Mutating a nanobody against a guanylate cyclase domain

The target, a guanylate cyclase domain-containing protein from Methylobacteriaceae: MAALSAAADEPIPMVKKQALVWFSDVAGFSALSEQLDADGVGDVLRRVIGPQVDEIEAAGGQIDKYMGDGVMAFWLCPGDARLARAVADATGAAERAVARVNEIARREALQIGIRIGLHAGEVAVGDFGGGQRIAFTLVGQVVNAAARYEQYKPKPGARDGAIRLSDTVYGHLPRERRAGFNQDPVAFVDKHDRPFTAYLSHV

The starting nanobody: DVQLVESGGGLVQPGGSLRLSCAASESISSLGAMAWYRQGPGEQRELVAVIYSNGGTNYADSVKGRFTISRDNAKNMVYLLMSNLRPEDTAVYYCNRYLRDPWGQGTQVTVSS

Structure prediction before any mutation:
């Protein structure tokens, strides 16, 4: 991530950048956490967050923050070539993370899985810490939209998949990775009735 | 540190039954979810059964309907009742807090005619 800086008595301006955003959570976590004590909840979180962090960082992504049972991460990707590379890296990381968590869940009889939303677009990056501290964070509609792909909940009988790609991300998916995703998207709405279309992994 | 000691293993014929016991040095009500794992010859260790602090249970598919996990908080004991045993149940069985390492010595179960 490129650093933003300014003279001590002037604010740092917001800079627009292209980013691929990863948003994830754990399906089934609420029900499982009611059966566990605090140590058990921590053990489950380590087993589902750890593989994601490992795969994200190995693929050149950066962790932005943790949100209870979820992870937010990003790849800065100026221009179409960098976006295509970020899509390849992030979808590869997502597939490996899902596989690793699913194996752990099978071995431990955990009724959980991770759900990952990937969306790309323009984000704003700037200092939100105030004063002399610089805190970089991602803001904007792209971040909110990435969460909606992760939050997709199929109605009974509808298709599902652990990895949910926006149109933009799917459109940059390299040929060799397309076999892992259904070419027929699903349509859904968020809690505000805004329409979304997602391409679902077969896993 | 809590100490967990497994016992009750042995040699049994196919179709037979055994009850494994796990004695804890501390109250198991404070240890949360407890589990039995097993490791067969040349195999990876696998979950057999878990019992949560609220009494709920879950089982590996290979043992559903044949094995029953239980806990007695007053006696600091966790049990595994194994019925209709098969040769493929032959393994060292380990008791532990669910999802925790390290493992104790375990108790050997051998199912053979």
């Amino acid at each position: 991530m490129a650093a933003l800086s300014a003279a001590a008595d002037e604010p740092i301006p917001m800079v627009k950048k292209q980013a691929l955003v990863w948003f994830s959570d754990v399906a089934g976590f609420s029900a499982l956490s009611e059966q566990l004590d605090a140590d058990g909840v921590g053990d489950v979180l380590r087993r589902v967050i750890g593989p994601q962090v490992d795969e994200i960082e190995a693929a050149g992504g950066q962790i932005d923050k943790y949100m209870g049972d979820g992870v937010m991460a990003f790849w800065l990707c100026p221009g179409d070539a960098r976006l295509a590379r970020a899509v390849a890296d992030a979808t590869g990381a997502a597939e490996r993370a899902v596989a690793r968590v699913n194996e752990i869940a099978r071995r431990e009889a955990l009724q959980i899985g991770i759900r990952i939303g990937l969306h790309a677009g323009e984000v704003a990056v700037g200092d939100f810490g105030g004063g002399q501290r610089i805190a970089f964070t991602l803001v904007g509609q792209v971040v909110n939209a990435a969460a909606r792909y992760e939050q997709y909940k199929p109605k009974p009988g509808a298709r599902d998949g652990a990895i949910r790609l926006s149109d933009t991300v799917y459109g940059h998916l390299p040929r060799e990775r397309r076999a892992g995703f259904n070419q027929d998207p699903v349509a859904f709405v968020d809690k505000h009735d805004r329409p979304f279309t997602a391409y679902l992994s077969h896993v | 540190d809590v100490q967990l000691v497994e016992s009750g293993g042995g040699l049994v014929q196919p179709g037979g039954s055994l009850r494994l016991s796990c004695a804890a040095s501390e109250s198991i009500s404070s240890l949360g979810a407890m589990a039995w794992y097993r490791q067969g010859p040349g195999e990876q260790r696998e979950l057999v059964a878990v019992i949560y602090s609220n009494g709920g249970t879950n089982y590996a598919d290979s043992v559903k309907g044949r094995f029953t996990i239980s806990r007695d908080n007053a006696k600091n004991m966790v049990y595994l009742l194994m019925s209709n045993l098969r040769p493929e149940d032959t393994a060292v069985y380990y008791c532990n807090r669910y999802l925790r390492d390290p493992w104790g010595q375990g108790t050997q179960v051998t199912v053979s005619s």

The site spans two largely helical stretches of the target, E34 to R47 and R107 to L110. Initially, binder R97 and R100 pair with target D39, and R100 also with D43. Binder Y52 and Y98 lean on target L36, while framework Y37 hydrogen-bonds to target E108. Numbering is sequential, without an antibody scheme. All structures and outcomes here are computed, not measured.

1. Q: Binder Y52 in CDR2 rests on target Q35 and L36, and L99 in CDR3 on target D43, R47 and E108. Would Y52L/L99E outcompete the starting design? A: No, it is predicted to lose. No reliable pose emerges. Glutamate may be repelled by its acidic neighbors, though losing the tyrosine could also matter.

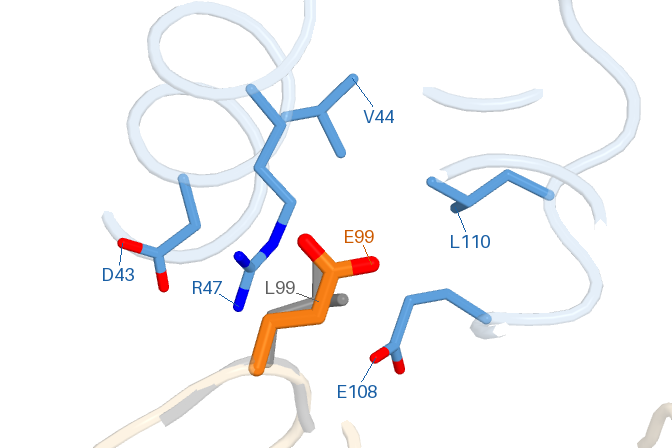
L99E, overlaid on the earlier pose near target D43, R47 and E108, with the old side chain gray, the new orange and target residues blue. Only one of the repeated predictions is pictured each time, with dashes for its possible hydrogen bonds; the text goes by what most predictions agree on, which may be fewer bonds.

2. Q: Binder R100 forms salt bridges with target D39 and D43. What does R100N do to binding? A: It reduces predicted binding. The placement becomes uncertain, probably because short, neutral asparagine cannot replace those charge pairs.

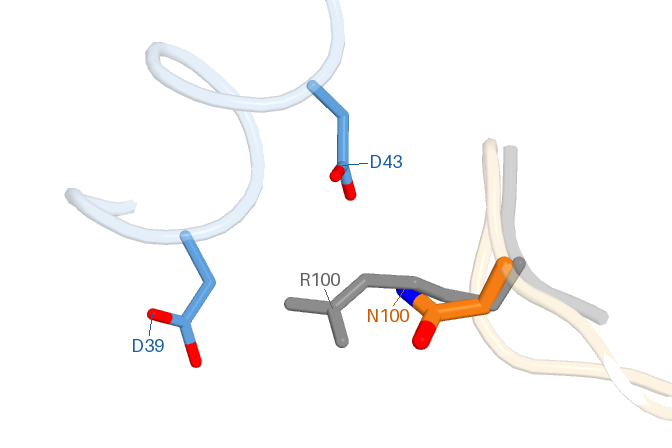
R100N, overlaid on the earlier pose beside target D39 and D43.

3. Q: Binder G32 in CDR1 grazes target D37, and L99 lies against target D43, R47 and E108. Is binding lost with G32R/L99W? A: Yes, predicted binding declines. The model finds no convincing pose. Both mutations add bulk, so either could crowd the interface.

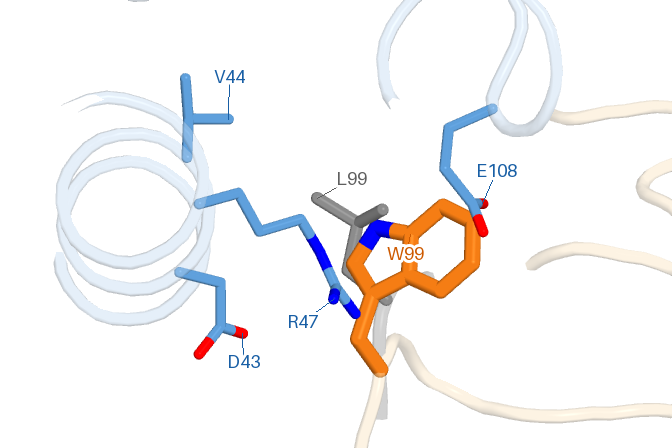
L99W, overlaid on the earlier pose among target D43, V44, R47 and E108.

4. Q: In CDR1, binder L31 brushes target D37 and A33 brushes target L36. Is L31Y/A33Q a better binder? A: Yes, it is predicted to be, and becomes the best design so far. Y31 remains peripheral, but Q33 packs against target L36 and hydrogen-bonds to D37's side chain and backbone. Glutamine's reach and amide offer a likely explanation, although neither mutation is tested alone.

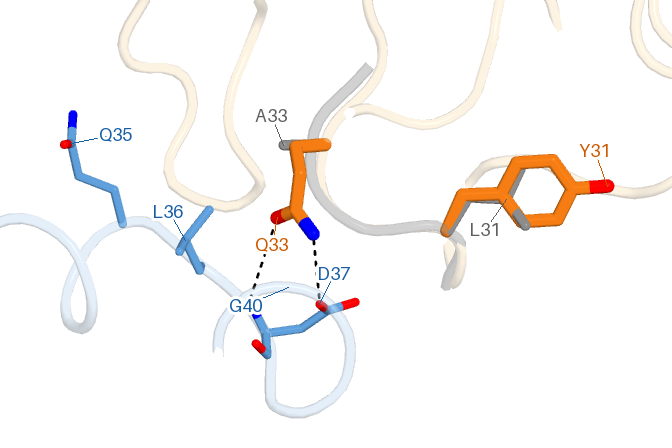
A33Q and L31Y beside target Q35, L36 and D37.

5. Q: Binder N54 touches target Q35, while Y98 packs against target E108 and L110 and hydrogen-bonds to E108's backbone. Should N54D/Y98W bind worse than the best design so far? A: Yes, far worse in the prediction. No dependable pose remains. Aspartate adds negative charge near an acidic surface and tryptophan needs more room, so either may contribute.

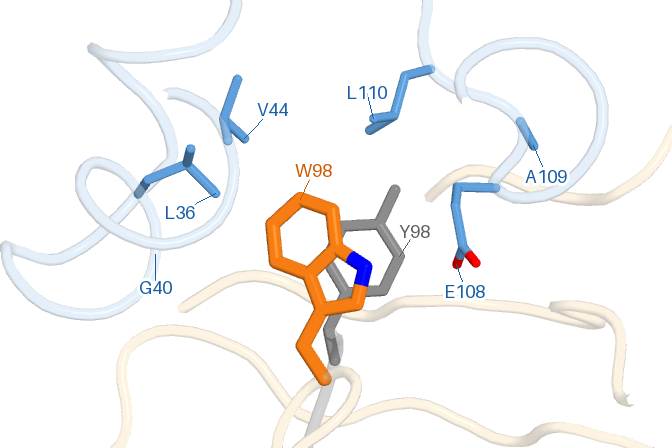
Y98W among target L36, E108, A109 and L110.

6. Q: Binder R100 still pairs with target D39 and D43. How does R100H affect binding? A: Negatively, the model predicts. The pose is again uncertain. Histidine is shorter and mostly uncharged at neutral pH, so it probably shares asparagine's shortcoming.

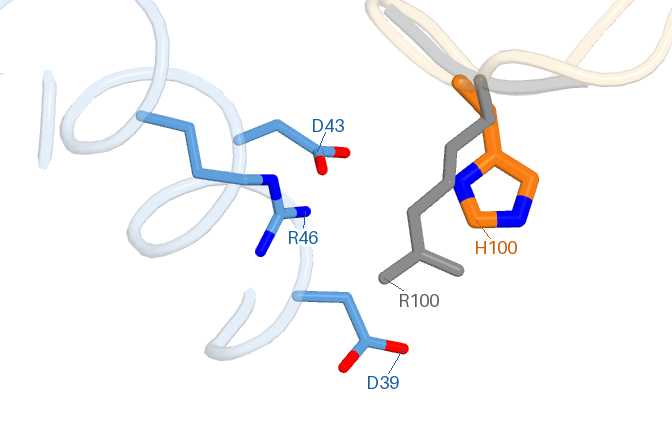
R100H near target D39, D43 and R46.

7. Q: Binder Y52 sits against target Q35 and L36. Would Y52F outcompete the best design so far? A: Plausibly not; they look evenly matched, and Y52 stays. Phenylalanine keeps both contacts, suggesting that the hydroxyl is dispensable. Elsewhere, a backbone hydrogen bond between binder L47 and target R107 disappears.

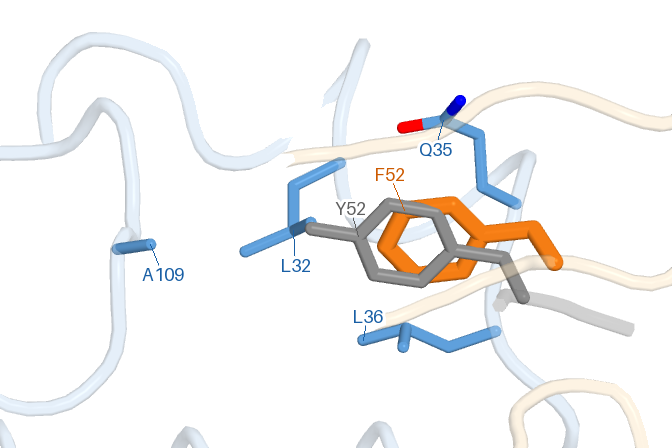
Y52F beside target Q35 and L36.

8. Q: Binder N58 hydrogen-bonds to the backbone of target A109, and L99 contacts target D43, V44, R47 and E108. What follows from N58K/L99I? A: Greatly reduced predicted binding. No trustworthy pose is found. Lysine may suit the small, nonpolar A109 poorly, or isoleucine's early branch may fit badly at 99.

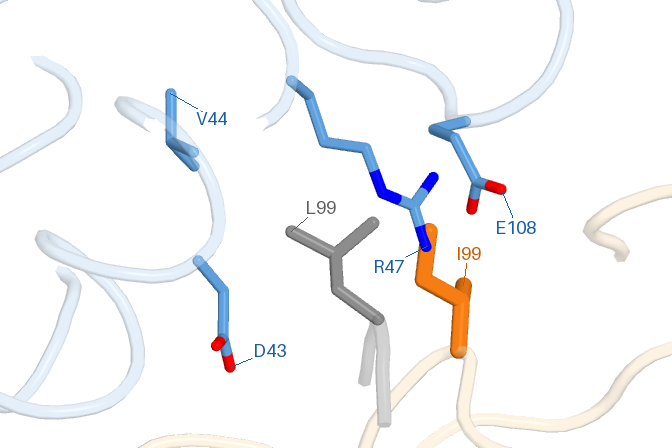
L99I, overlaid on the earlier pose among target D43, V44, R47 and E108.

9. Q: Binder N58 still has its hydrogen bond to target A109's backbone. Is binding lost with N58Y? A: No, predicted binding rises sharply, making this the best design so far. Tyrosine packs against A109 instead, and the backbone bond between binder L47 and target R107 goes too. Covering the alanine with a broad ring apparently outweighs both lost bonds.

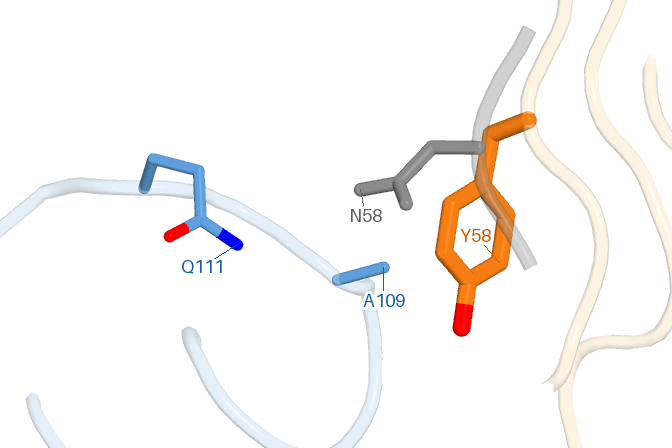
N58Y beside target A109 and Q111.

10. Q: Binder L99 nestles against target D43, R47 and E108, its backbone hydrogen-bonded to R47. Is L99T a better binder? A: No, it is predicted to be far poorer. The pose becomes unreliable. Short, polar threonine probably cannot cover the nonpolar stems of the target's charged side chains.

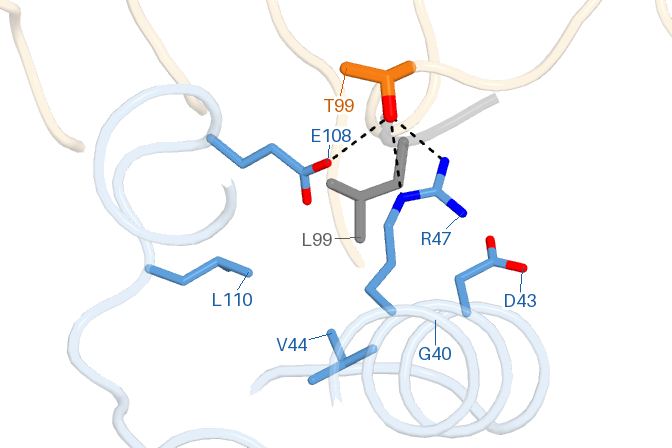
L99T among target D43, V44, R47 and E108.

11. Q: Binder Y58 lies on target A109, while R100 pairs with target D43 and sits near the like-charged R46. Should Y58W/R100G bind worse? A: Yes, it is expected to. W58 still packs on A109, but G100 only skims target R47. Binder R97 picks up a salt bridge to D43. Losing arginine is the likelier cost, given the other variants at 100, though tryptophan may contribute.

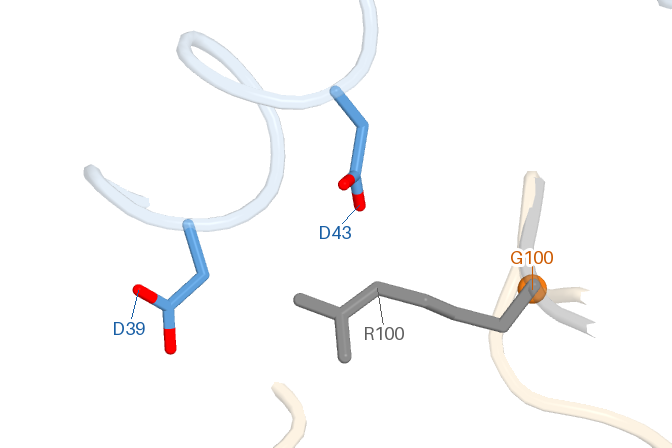
R100G near target D39 and D43.

12. Q: Binder Y58 covers target A109, and Y98 contacts target L36, E108 and L110. How does Y58I/Y98W affect binding? A: Negatively, by prediction. I58 hardly reaches A109. W98 keeps the hydrogen bond to E108's backbone and packs against target L32, L36 and L110. Binder R97 gains contacts with target D37 and D39, but binder Y52 leaves L36 and S53 loses its bonds to target Q35. The mutations may together shift the nanobody, loosening CDR2.

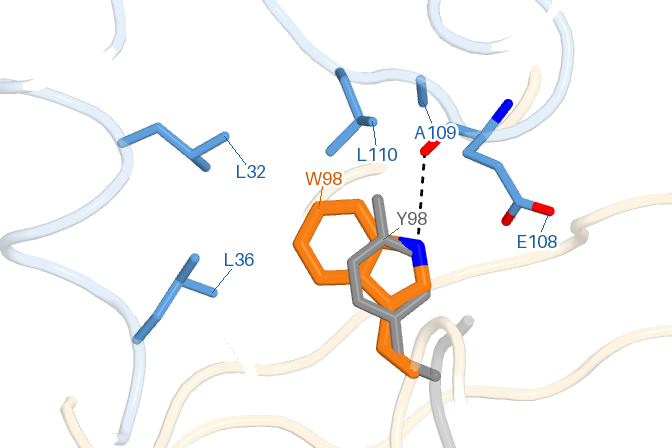
Y98W among target L32, L36, E108 and L110.

13. Q: Binder S53 hydrogen-bonds to the backbone of target Q35 and D37, while R97 only grazes target D39. Would S53R/R97K outcompete the best design so far? A: No, it is predicted to lose heavily. K97 forms salt bridges with D37 and D39, but R53 makes no lasting target contact. Serine's close backbone bonds may be worth more than the added charge pairs.

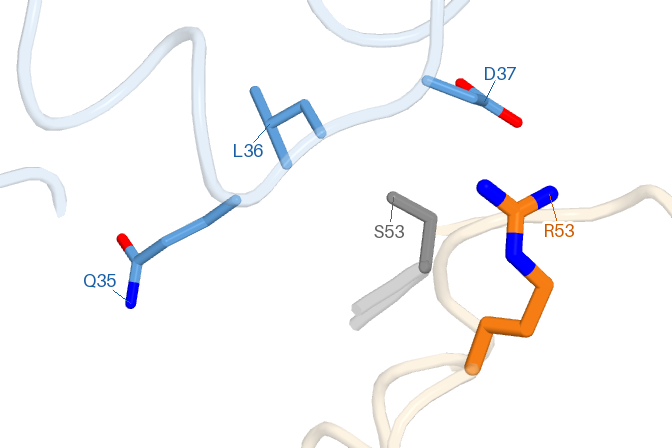
S53R beside target Q35, L36 and D37.

14. Q: Binder S30 lightly touches target D37, and L99 packs against target D43, R47 and E108. What does S30A/L99M do to binding? A: It greatly reduces predicted binding. No credible pose emerges. The contacts do not explain so large a drop, and neither mutation can be singled out.

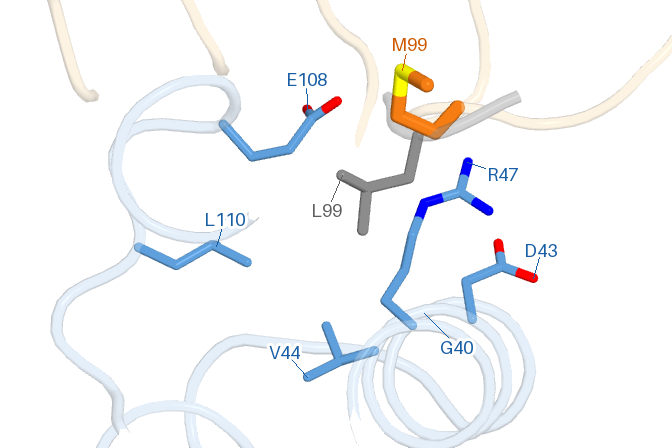
L99M among target D43, V44, R47, E108 and L110.

15. Q: Binder Y58 rests on target A109. Is binding lost with Y58H? A: Yes, predicted binding falls steeply. The model cannot place the nanobody with confidence. Histidine's smaller, more polar ring presumably makes a poor cover for alanine.

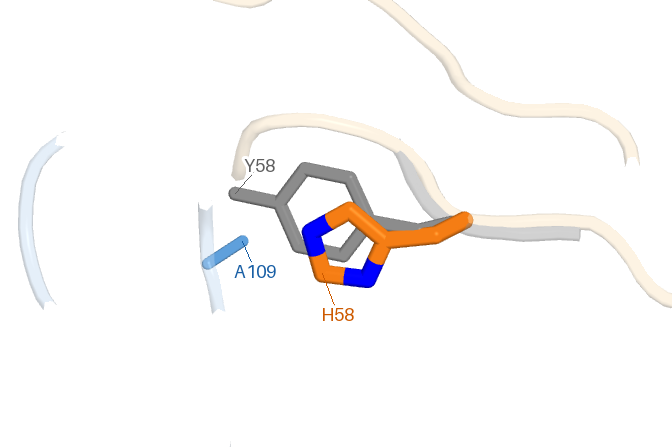
Y58H, overlaid on the earlier pose beside target A109.

16. Q: Binder Y31 skims target D37, and L99 contacts target D43, R47 and E108. Is Y31W/L99M a better binder? A: Yes, it is predicted to be, and becomes the best design so far. W31 stays peripheral. M99 keeps the backbone bond to R47 and packs against target R47, E108 and now L110, leaving D43. Its flexible chain may suit this spot, but L99M also appears in variant 14, so the outcome seems to depend on the accompanying CDR1 mutation.

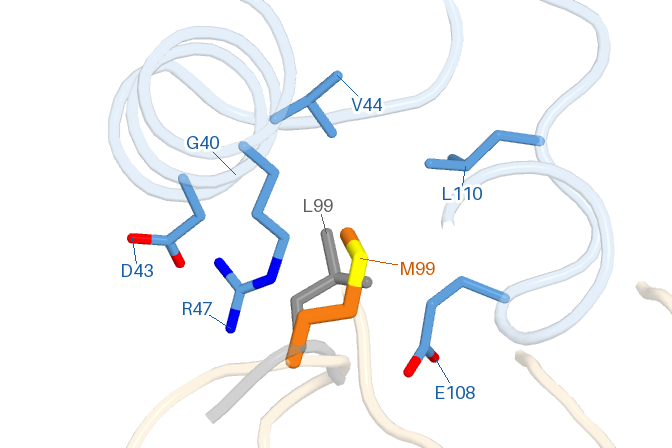
L99M among target D43, R47, E108 and L110.

17. Q: Binder Q33 packs against target L36 and hydrogen-bonds to D37, while N54 brushes target E34 and Q35. Should Q33Y/N54T bind worse? A: Yes, far worse according to the model. No reliable pose survives. A rigid tyrosine probably cannot reproduce glutamine's bonds, though threonine's share is unknown.

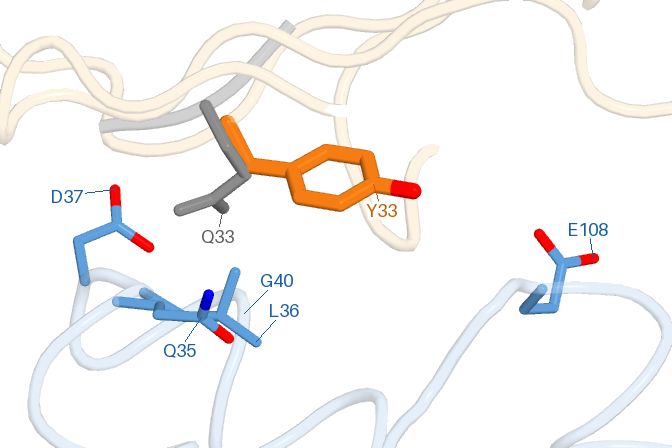
Q33Y, overlaid on the earlier pose near target Q35, L36 and D37.

The best design overall is variant 16, carrying L31W/A33Q/N58Y/L99M relative to the start. It is predicted to bind far better than the starting nanobody, with a confidently modelled interface.

Its sequence: DVQLVESGGGLVQPGGSLRLSCAASESISSWGQMAWYRQGPGEQRELVAVIYSNGGTYYADSVKGRFTISRDNAKNMVYLLMSNLRPEDTAVYYCNRYMRDPWGQGTQVTVSS

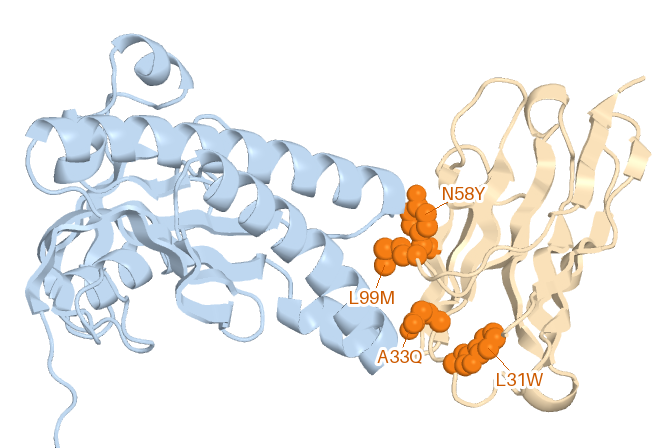
The final complex, with the target pale blue, the binder pale orange and side chains that differ from the start as orange spheres.

Against this target, the predictions favor nonpolar packing bordered by hydrogen bonds and positive charge. Tyrosine at binder 58, over target A109, gives the clearest single gain. Binder 52 works equally with tyrosine or phenylalanine against target Q35 and L36, while binder Y98 spans target L36 and L110. Binder Q33 and S53 supply hydrogen bonds along target Q35 to D37, and binder Y37 holds target E108. Arginines at binder 97 and 100 meet the target's acidic D39 and D43. Binder 99 favors leucine, or methionine when paired with W31.

The predictions argue against histidine at binder 58, threonine at 99 and replacing R100 with a short, neutral residue. Bulky replacements at binder 32, 33, 53 and 98 also fare poorly, though each is seen only alongside a second mutation.